# Designing a minibinder for a Maribacter lipocalin-like domain-containing protein

Target sequence: MVVSCSKIENNNDPVIGIWKNKVKSATNSNKLVVDEEEWIFNDVYLGRFQGYENGEITFYTDFKWTFDGEKYSISYPGTDFPEVKVIMVEADGKIYLNHITGKPFAIRQP

Starting binder: QRLRLSRAELRRLAEDYGRAMVGASRARRRGGSSPAFRRYNRIWRIVSRLSPEDRLWVESRAQALARQAQ

The predicted pose of the binder on its target:
């Protein structure tokens, strides 16, 4: 291929990594109970979302992400989860993803 | 404690993890206590002990393999 030189393009976006949110809901329904959420962003614009109950993964799904120069969009093909838009911010020595409304979404893991 | 694995061991772990991802995906409607989720959790616990760099590599590789298996 004329455009296929043997190079593999590297995505080095700072969002690549592992992000967590602790959920403070004590939900006791017939559905899965989630007390921690984790997003793993990879370098090919994909990722994995995992929900935990007492240290056990009880739910996961794949997601896609994009960056438009200002915000990240996260979508969950094959689910009815809504698309979420987030912004990366740094505060108090930690790096966050916040909803575009300012509400916390997740914290970068070291 | 961080777990240190060779390149070959990381590749094998990624393959096992990818297969576990497929199994857990198929089991998600049955809840998180299914055998498929238990296997996924066992492998994930190993993966979670890797250095951050190795974990990201294994996670990305496993996800790619799981997508190919679908």
């Amino acid at each position: 291929m004329v455009v296929s030189c043997s190079k593999i393009e590297n995505n080095n976006d700072p969002v690549i990594g592992i992000w967590k949110n602790k959920v403070k809901s004590a939900t006791n329904s017939n559905k899965l109970v989630v007390d921690e959420e984790e997003w793993i962003f990879n370098d090919v614009y994909l990722g994995r979302f995992q929900g935990y109950e007492n240290g056990e993964i009880t739910f996961y799904t794949d997601f896609k992400w994009t960056f438009d120069g200002e915000k990240y969009s996260i979508s969950y093909p094959g689910t009815d989860f809504p698309e979420v838009k987030v912004i990366m911010v740094e505060a108090d020595g930690k790096i966050y993803l916040n909803h575009i409304t300012g509400k916390p979404f997740a914290i970068r893991q070291p | 404690q961080r777990l240190r694995l060779s390149r070959a061991e990381l590749r094998r772990l990624a393959e096992d993890y990818g297969r576990a991802m497929v199994g857990a995906s198929r089991a998600r409607r049955r809840g998180g206590s299914s055998p498929a989720f238990r296997r996924y959790n066992r492998i994930w616990r190993i993966v979670s002990r890797l250095s951050p760099e190795d974990r990201l590599w294994v996670e990305s590789r496993a996800q790619a393999l799981a997508r190919q298996a679908q």

Every structure and outcome here comes from computation rather than measurement.

## Around the target's Tyr60 and Arg48

Problem: The starting binder is our reference, and its Arg28, in helix 1, has no steady contact with the target. What does R28Q do?

Solution: The modelled interface improves, and this variant becomes the reference. Gln28 rests against the target's Phe59 and hydrogen-bonds to the backbone of Tyr60. A shorter, neutral amide probably settles against this strand more readily than arginine.

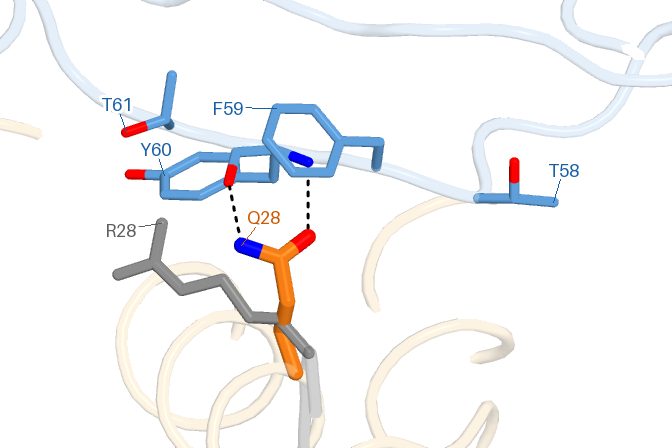
R28Q beside target Thr58, Phe59, Tyr60 and Thr61, with the old side chain gray, the new one orange and target residues blue. Each close-up shows one of several predicted models, with close polar atoms joined by dashes; the text counts only contacts that most of the models share.

Problem: Also in helix 1, Tyr17 lies against the target's Arg48 and hydrogen-bonds to it. How does Y17K fare?

Solution: The calculation strongly disfavors it and cannot place the binder reliably. A positive charge next to Arg48 may be repelled.

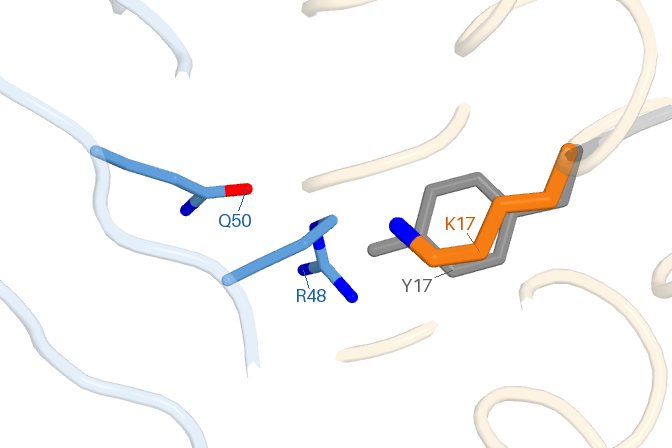
Y17K, overlaid on the reference pose, near target Arg48 and Gln50.

Problem: Tyr17 meets the target's Arg48, while in helix 3 Arg55 touches target Ile18, and Glu59 touches Ile40 and forms a salt bridge with Arg48. What follows from Y17L+R55K+E59Q?

Solution: The modelled interface deteriorates sharply, with no dependable arrangement of the chains. Losing both a hydrogen bond and a charge pair at Arg48 could be responsible, but the substitutions cannot be judged separately here.

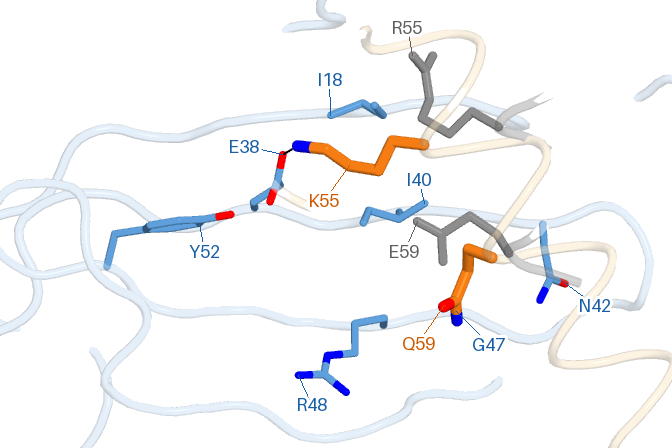
R55K and E59Q, with target residues including Ile18, Glu38, Ile40 and Arg48.

Problem: Suppose only Glu59 changes, the neighbor of target Ile40 and charge partner of Arg48. What does E59L bring?

Solution: This variant is heavily disfavored by the calculation. Leu59 only grazes Ile40, so it seems to surrender the salt bridge without gaining useful hydrophobic packing.

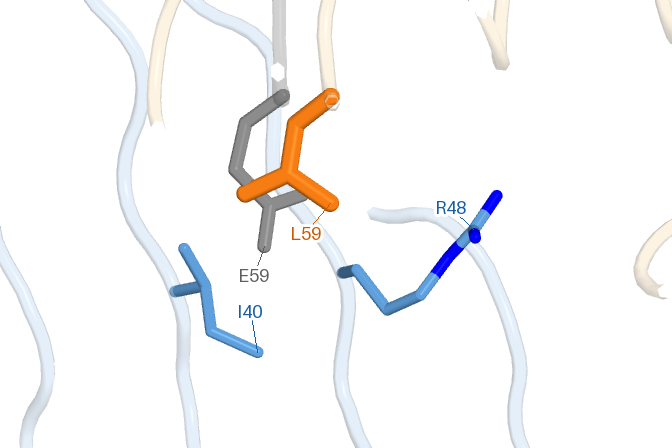
E59L beside target Ile40 and Arg48.

Problem: Y17D puts an acid where the binder's tyrosine leans on and hydrogen-bonds to target Arg48. What would you expect?

Solution: The modelled interface deteriorates greatly, and the binder's position becomes uncertain. Aspartate may be too short to pair with Arg48. Taken with Y17K, this suggests that either charge is awkward here.

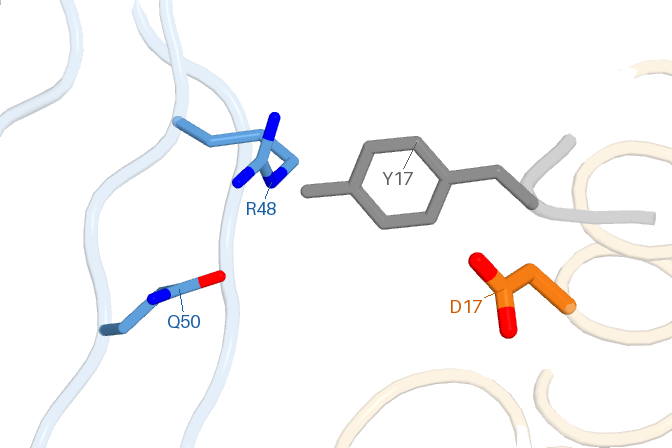
Y17D, overlaid on the reference pose, near target Arg48 and Gln50.

## Helix 2 and its neighbors along the target's strands

Problem: In helix 2, Tyr40 hydrogen-bonds to target Arg48 and Gln50 and nestles against Ile57 and Tyr60, while Arg45 pairs with target Glu56. Leu56 of helix 3 touches target Ile16. How does Y40K+R45W+L56M compare?

Solution: It is strongly disfavored by the calculation, and no convincing complex emerges. Trading a well-packed ring for a positive charge near Arg48 is a plausible cause, though the other substitutions may contribute.

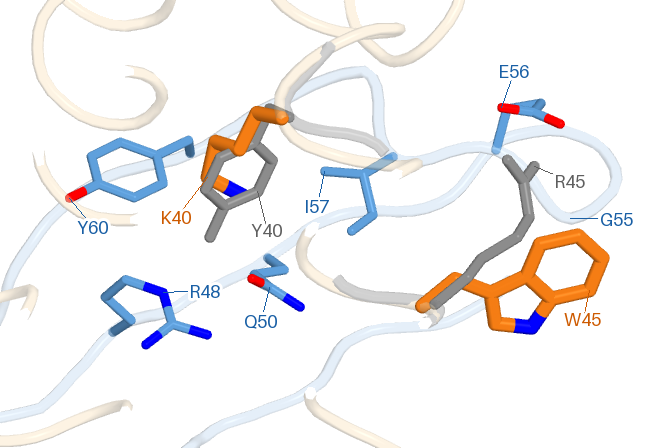
Y40K and R45W, overlaid on the reference pose, near target Arg48, Gln50, Glu56, Ile57 and Tyr60.

Problem: The binder's Tyr17 contacts target Arg48, its Arg45 forms a salt bridge with Glu56, and its Arg67, in helix 3, touches Leu46. What happens with Y17Q+R45Q+R67A?

Solution: The modelled interface improves greatly, and these substitutions join R28Q in the reference. Gln17 merely brushes Arg48, and neither Gln45 nor Ala67 keeps a steady contact, but the binder's Trp44 gains packing against target Gln50. The contacts at the substituted sites do not explain the gain. Helix 2 may seat better, though no single substitution can take the credit.

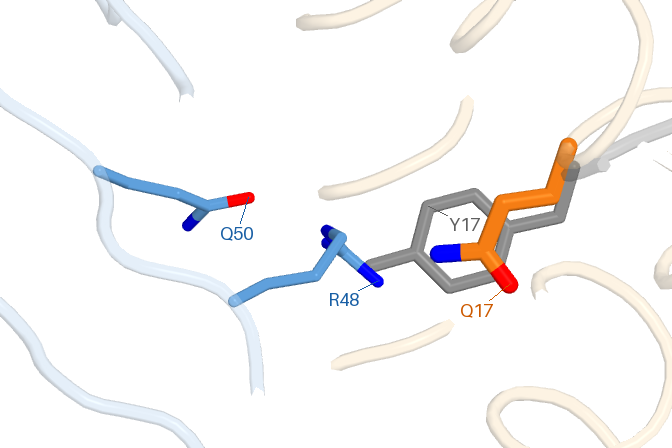
Y17Q beside target Arg48 and Gln50.

Problem: The binder's Tyr40 still hydrogen-bonds to target Arg48 and Gln50 and lies against Ile57 and Tyr60. What does the larger ring of Y40W do?

Solution: The calculation disfavors it by a wide margin, leaving the binding geometry unresolved. Tryptophan lacks the hydroxyl and may be too bulky, so an aromatic ring alone appears insufficient.

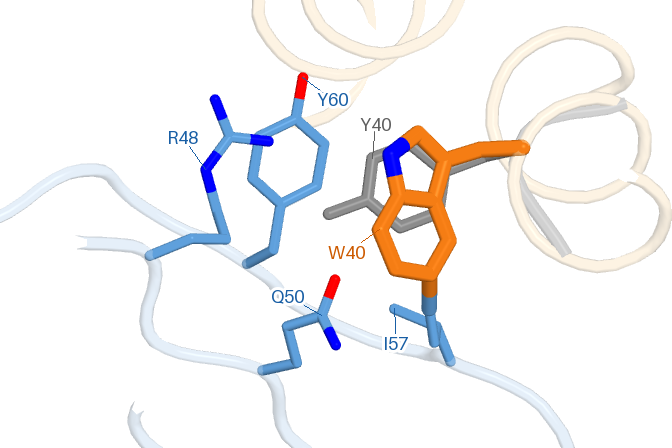
Y40W among target Arg48, Gln50, Ile57 and Tyr60.

Problem: Y40E+N41Y+R55M replaces that same tyrosine, along with Arg55, which touches target Ile18, and Asn41, which lies against target Glu56 and Ile57 and hydrogen-bonds to the latter's backbone. Which way does it go?

Solution: The modelled interface deteriorates severely, and no trustworthy placement is found. Losing the ring at 40 and the backbone hydrogen bond at 41 could unseat helix 2, but each substitution's share is unknown.

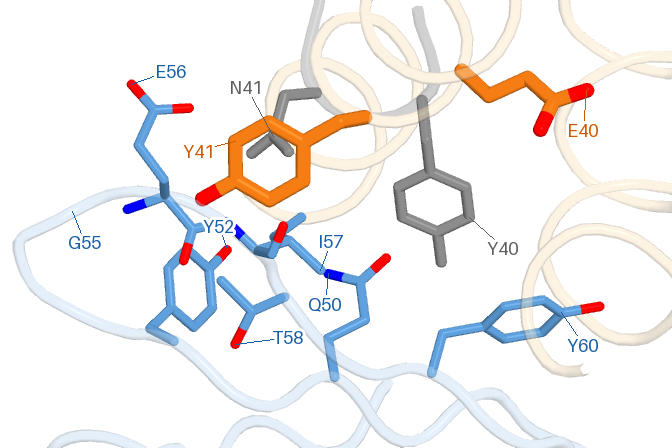
Y40E and N41Y, overlaid on the reference pose, near target Gln50, Glu56, Ile57 and Tyr60.

Problem: Phe37, in helix 2, covers the target's Ile57, Thr58 and Phe59. What comes of adding a hydroxyl through F37Y?

Solution: The variant is strongly disfavored by the calculation, which cannot position it with confidence. The hydroxyl may crowd the strand or be buried without a hydrogen-bond partner.

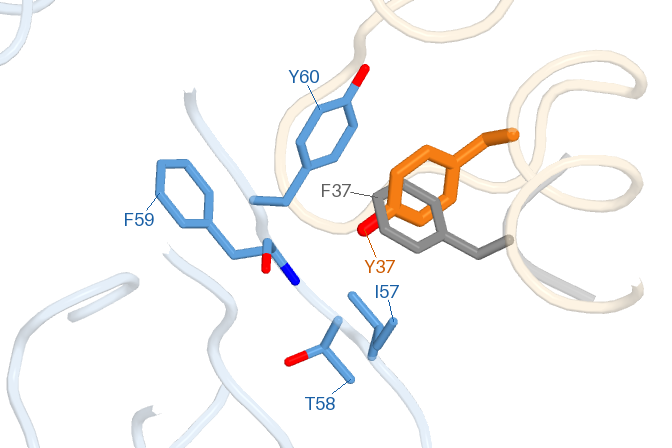
F37Y beside target Ile57, Thr58, Phe59 and Tyr60.

Problem: Trp44 of helix 2 spans target Ile18, Glu38, Ile40, Gln50 and Ile57 and hydrogen-bonds to Tyr52. The binder's Asn41 holds the Ile57 backbone, and its Leu56 touches target Ile16 and Asn42. What about N41L+W44I+L56Y?

Solution: The modelled interface deteriorates markedly, with no clear docking arrangement. Isoleucine probably cannot replace the broad indole, and leucine's side chain cannot hydrogen-bond, although neither effect is isolated.

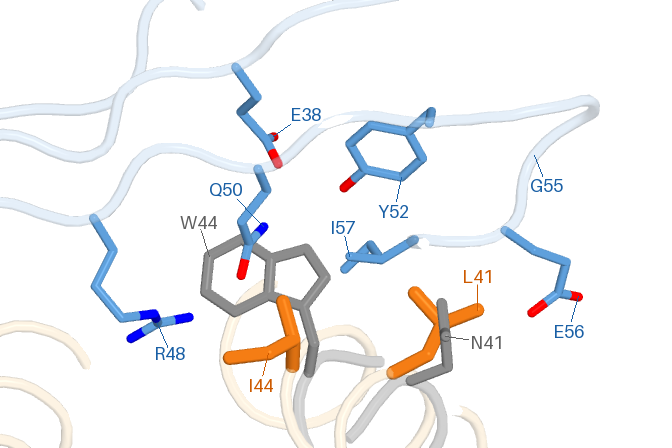
W44I and N41L, overlaid on the reference pose, near target Glu38, Gln50, Tyr52, Glu56 and Ile57.

## Helices 3 and 1, from the target's Ile18 to Tyr60

Problem: N41Q+R55N+L56K alters the binder's contacts with the target's Ile57 backbone, with Ile18, and with Ile16 and Asn42, respectively. How does it fare?

Solution: The calculation heavily disfavors it and yields no reliable complex. A longer amide at 41 might misalign the hydrogen bond, while the helix 3 substitutions might lose packing against the isoleucines.

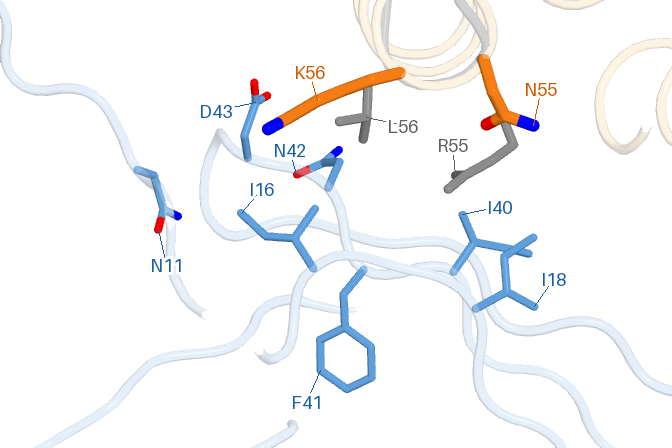
L56K and R55N, overlaid on the reference pose, near target Ile16, Ile18, Ile40 and Asn42.

Problem: R55K alone keeps the positive charge of the binder residue lying on target Ile18. What is the result?

Solution: The modelled interface deteriorates substantially. Lys55 still touches Ile18, but the binder's Gln63 loses its packing against target Leu46. The local contact does not explain so large a change; perhaps arginine's shape helps position helix 3.

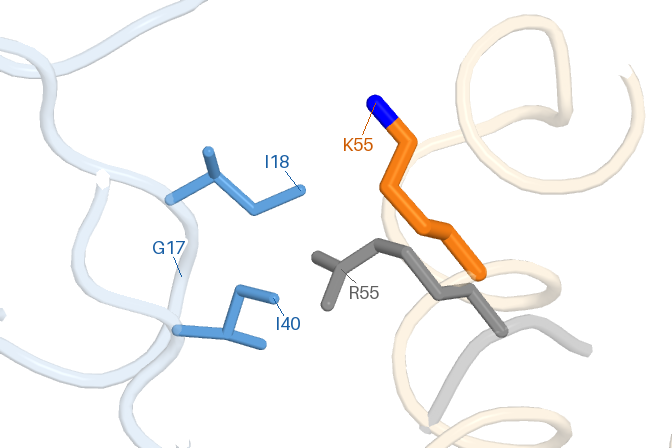
R55K beside target Gly17, Ile18 and Ile40.

Problem: Met21, in helix 1, rests against the target's Arg48 and Tyr60. What does M21N do?

Solution: It is sharply disfavored by the calculation, and the binder's placement is in doubt. A short polar amide likely cannot reproduce methionine's long, flexible, nonpolar surface.

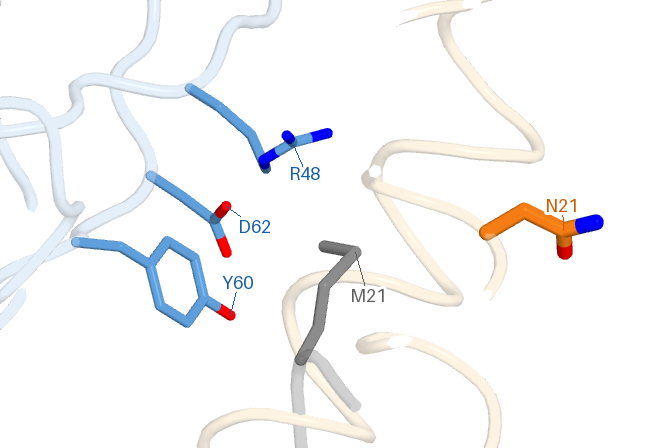
M21N, overlaid on the reference pose, near target Arg48, Tyr60 and Asp62.

Problem: M21L offers target Arg48 and Tyr60 a branched hydrophobic neighbor in place of methionine. How does that compare?

Solution: The modelled interface deteriorates greatly. Leu21 keeps both contacts, and its backbone hydrogen-bonds to Tyr60, yet the binder's Trp44 no longer lies against target Gln50. Branching may shift how the helices sit, suggesting that shape matters alongside hydrophobicity.

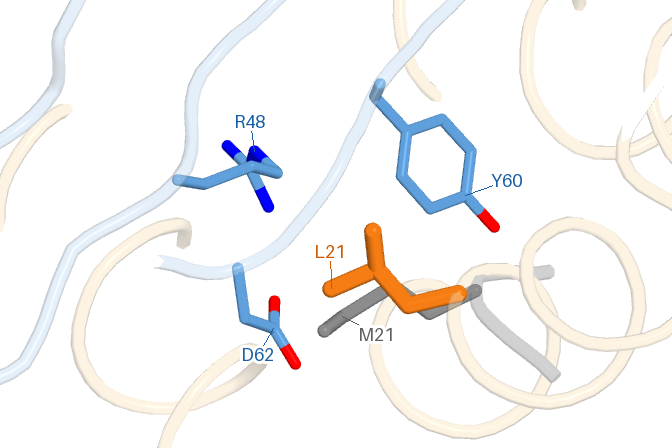
M21L beside target Arg48, Tyr60 and Asp62.

Problem: R55D shortens the binder side chain that touches target Ile18 and reverses its charge. What follows?

Solution: The calculation strongly disfavors it and settles on no credible pose. Aspartate may fall short of Ile18 or be repelled by target Glu38, which pairs with Arg55 in the starting design. Given R55K, charge is unlikely to be the whole explanation.

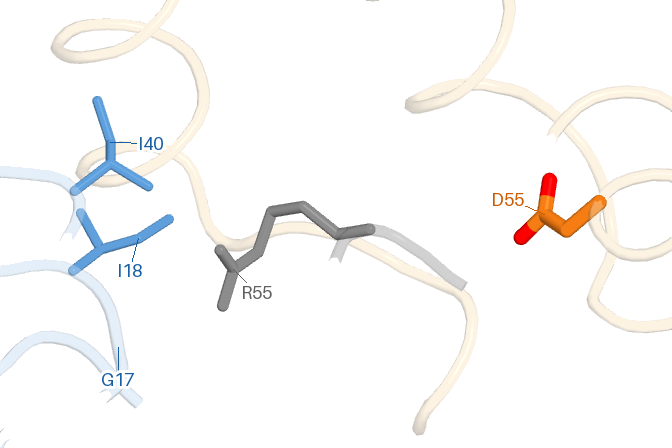
R55D, overlaid on the reference pose, near target Gly17, Ile18 and Ile40.

## The whole interface

The best design carries Y17Q+R28Q+R45Q+R67A. The calculation strongly favors it over the start and predicts its interface with confidence.

Final binder: QRLRLSRAELRRLAEDQGRAMVGASRAQRRGGSSPAFRRYNRIWQIVSRLSPEDRLWVESRAQALAAQAQ

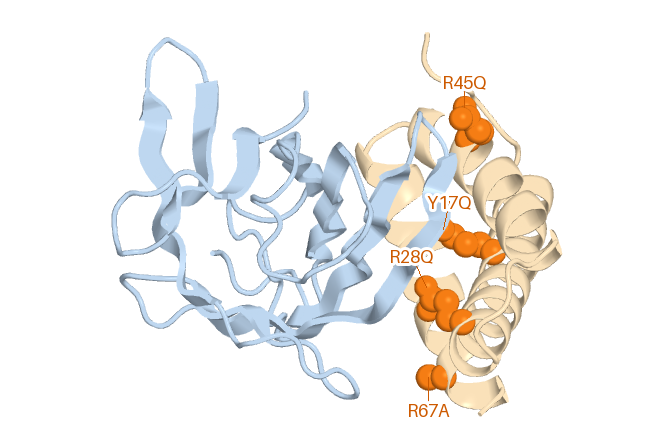
The final complex, with the target pale blue, the binder pale orange and side chains that differ from the start as orange spheres.

The predictions favor a binder that lays aromatic side chains from helix 2 across the target's strands: Phe37 over Ile57 to Phe59, Tyr40 hydrogen-bonding to Arg48 and Gln50, and Trp44 reaching from Ile18 to Ile57. Flexible Met21 covers target Arg48 and Tyr60, with the binder's small Ala24 and Ser25 also against that ring.

Around this core, they favor binder amides at 28 and 41 for the target's backbone and at 63 for its Asn42 and Asp62. Helix 3 also supplies Glu59 to pair with target Arg48, Arg55 to lie on Ile18 and Leu56 to meet Ile16. Neutral residues at binder positions 17, 45 and 67 are favored as a group.

The predictions argue against a charge at binder position 17 or a leucine in place of the acid at 59. They also disfavor seemingly mild substitutions at 21, 37, 40 and 55, where this target appears to need a particular side-chain shape as well as suitable chemistry.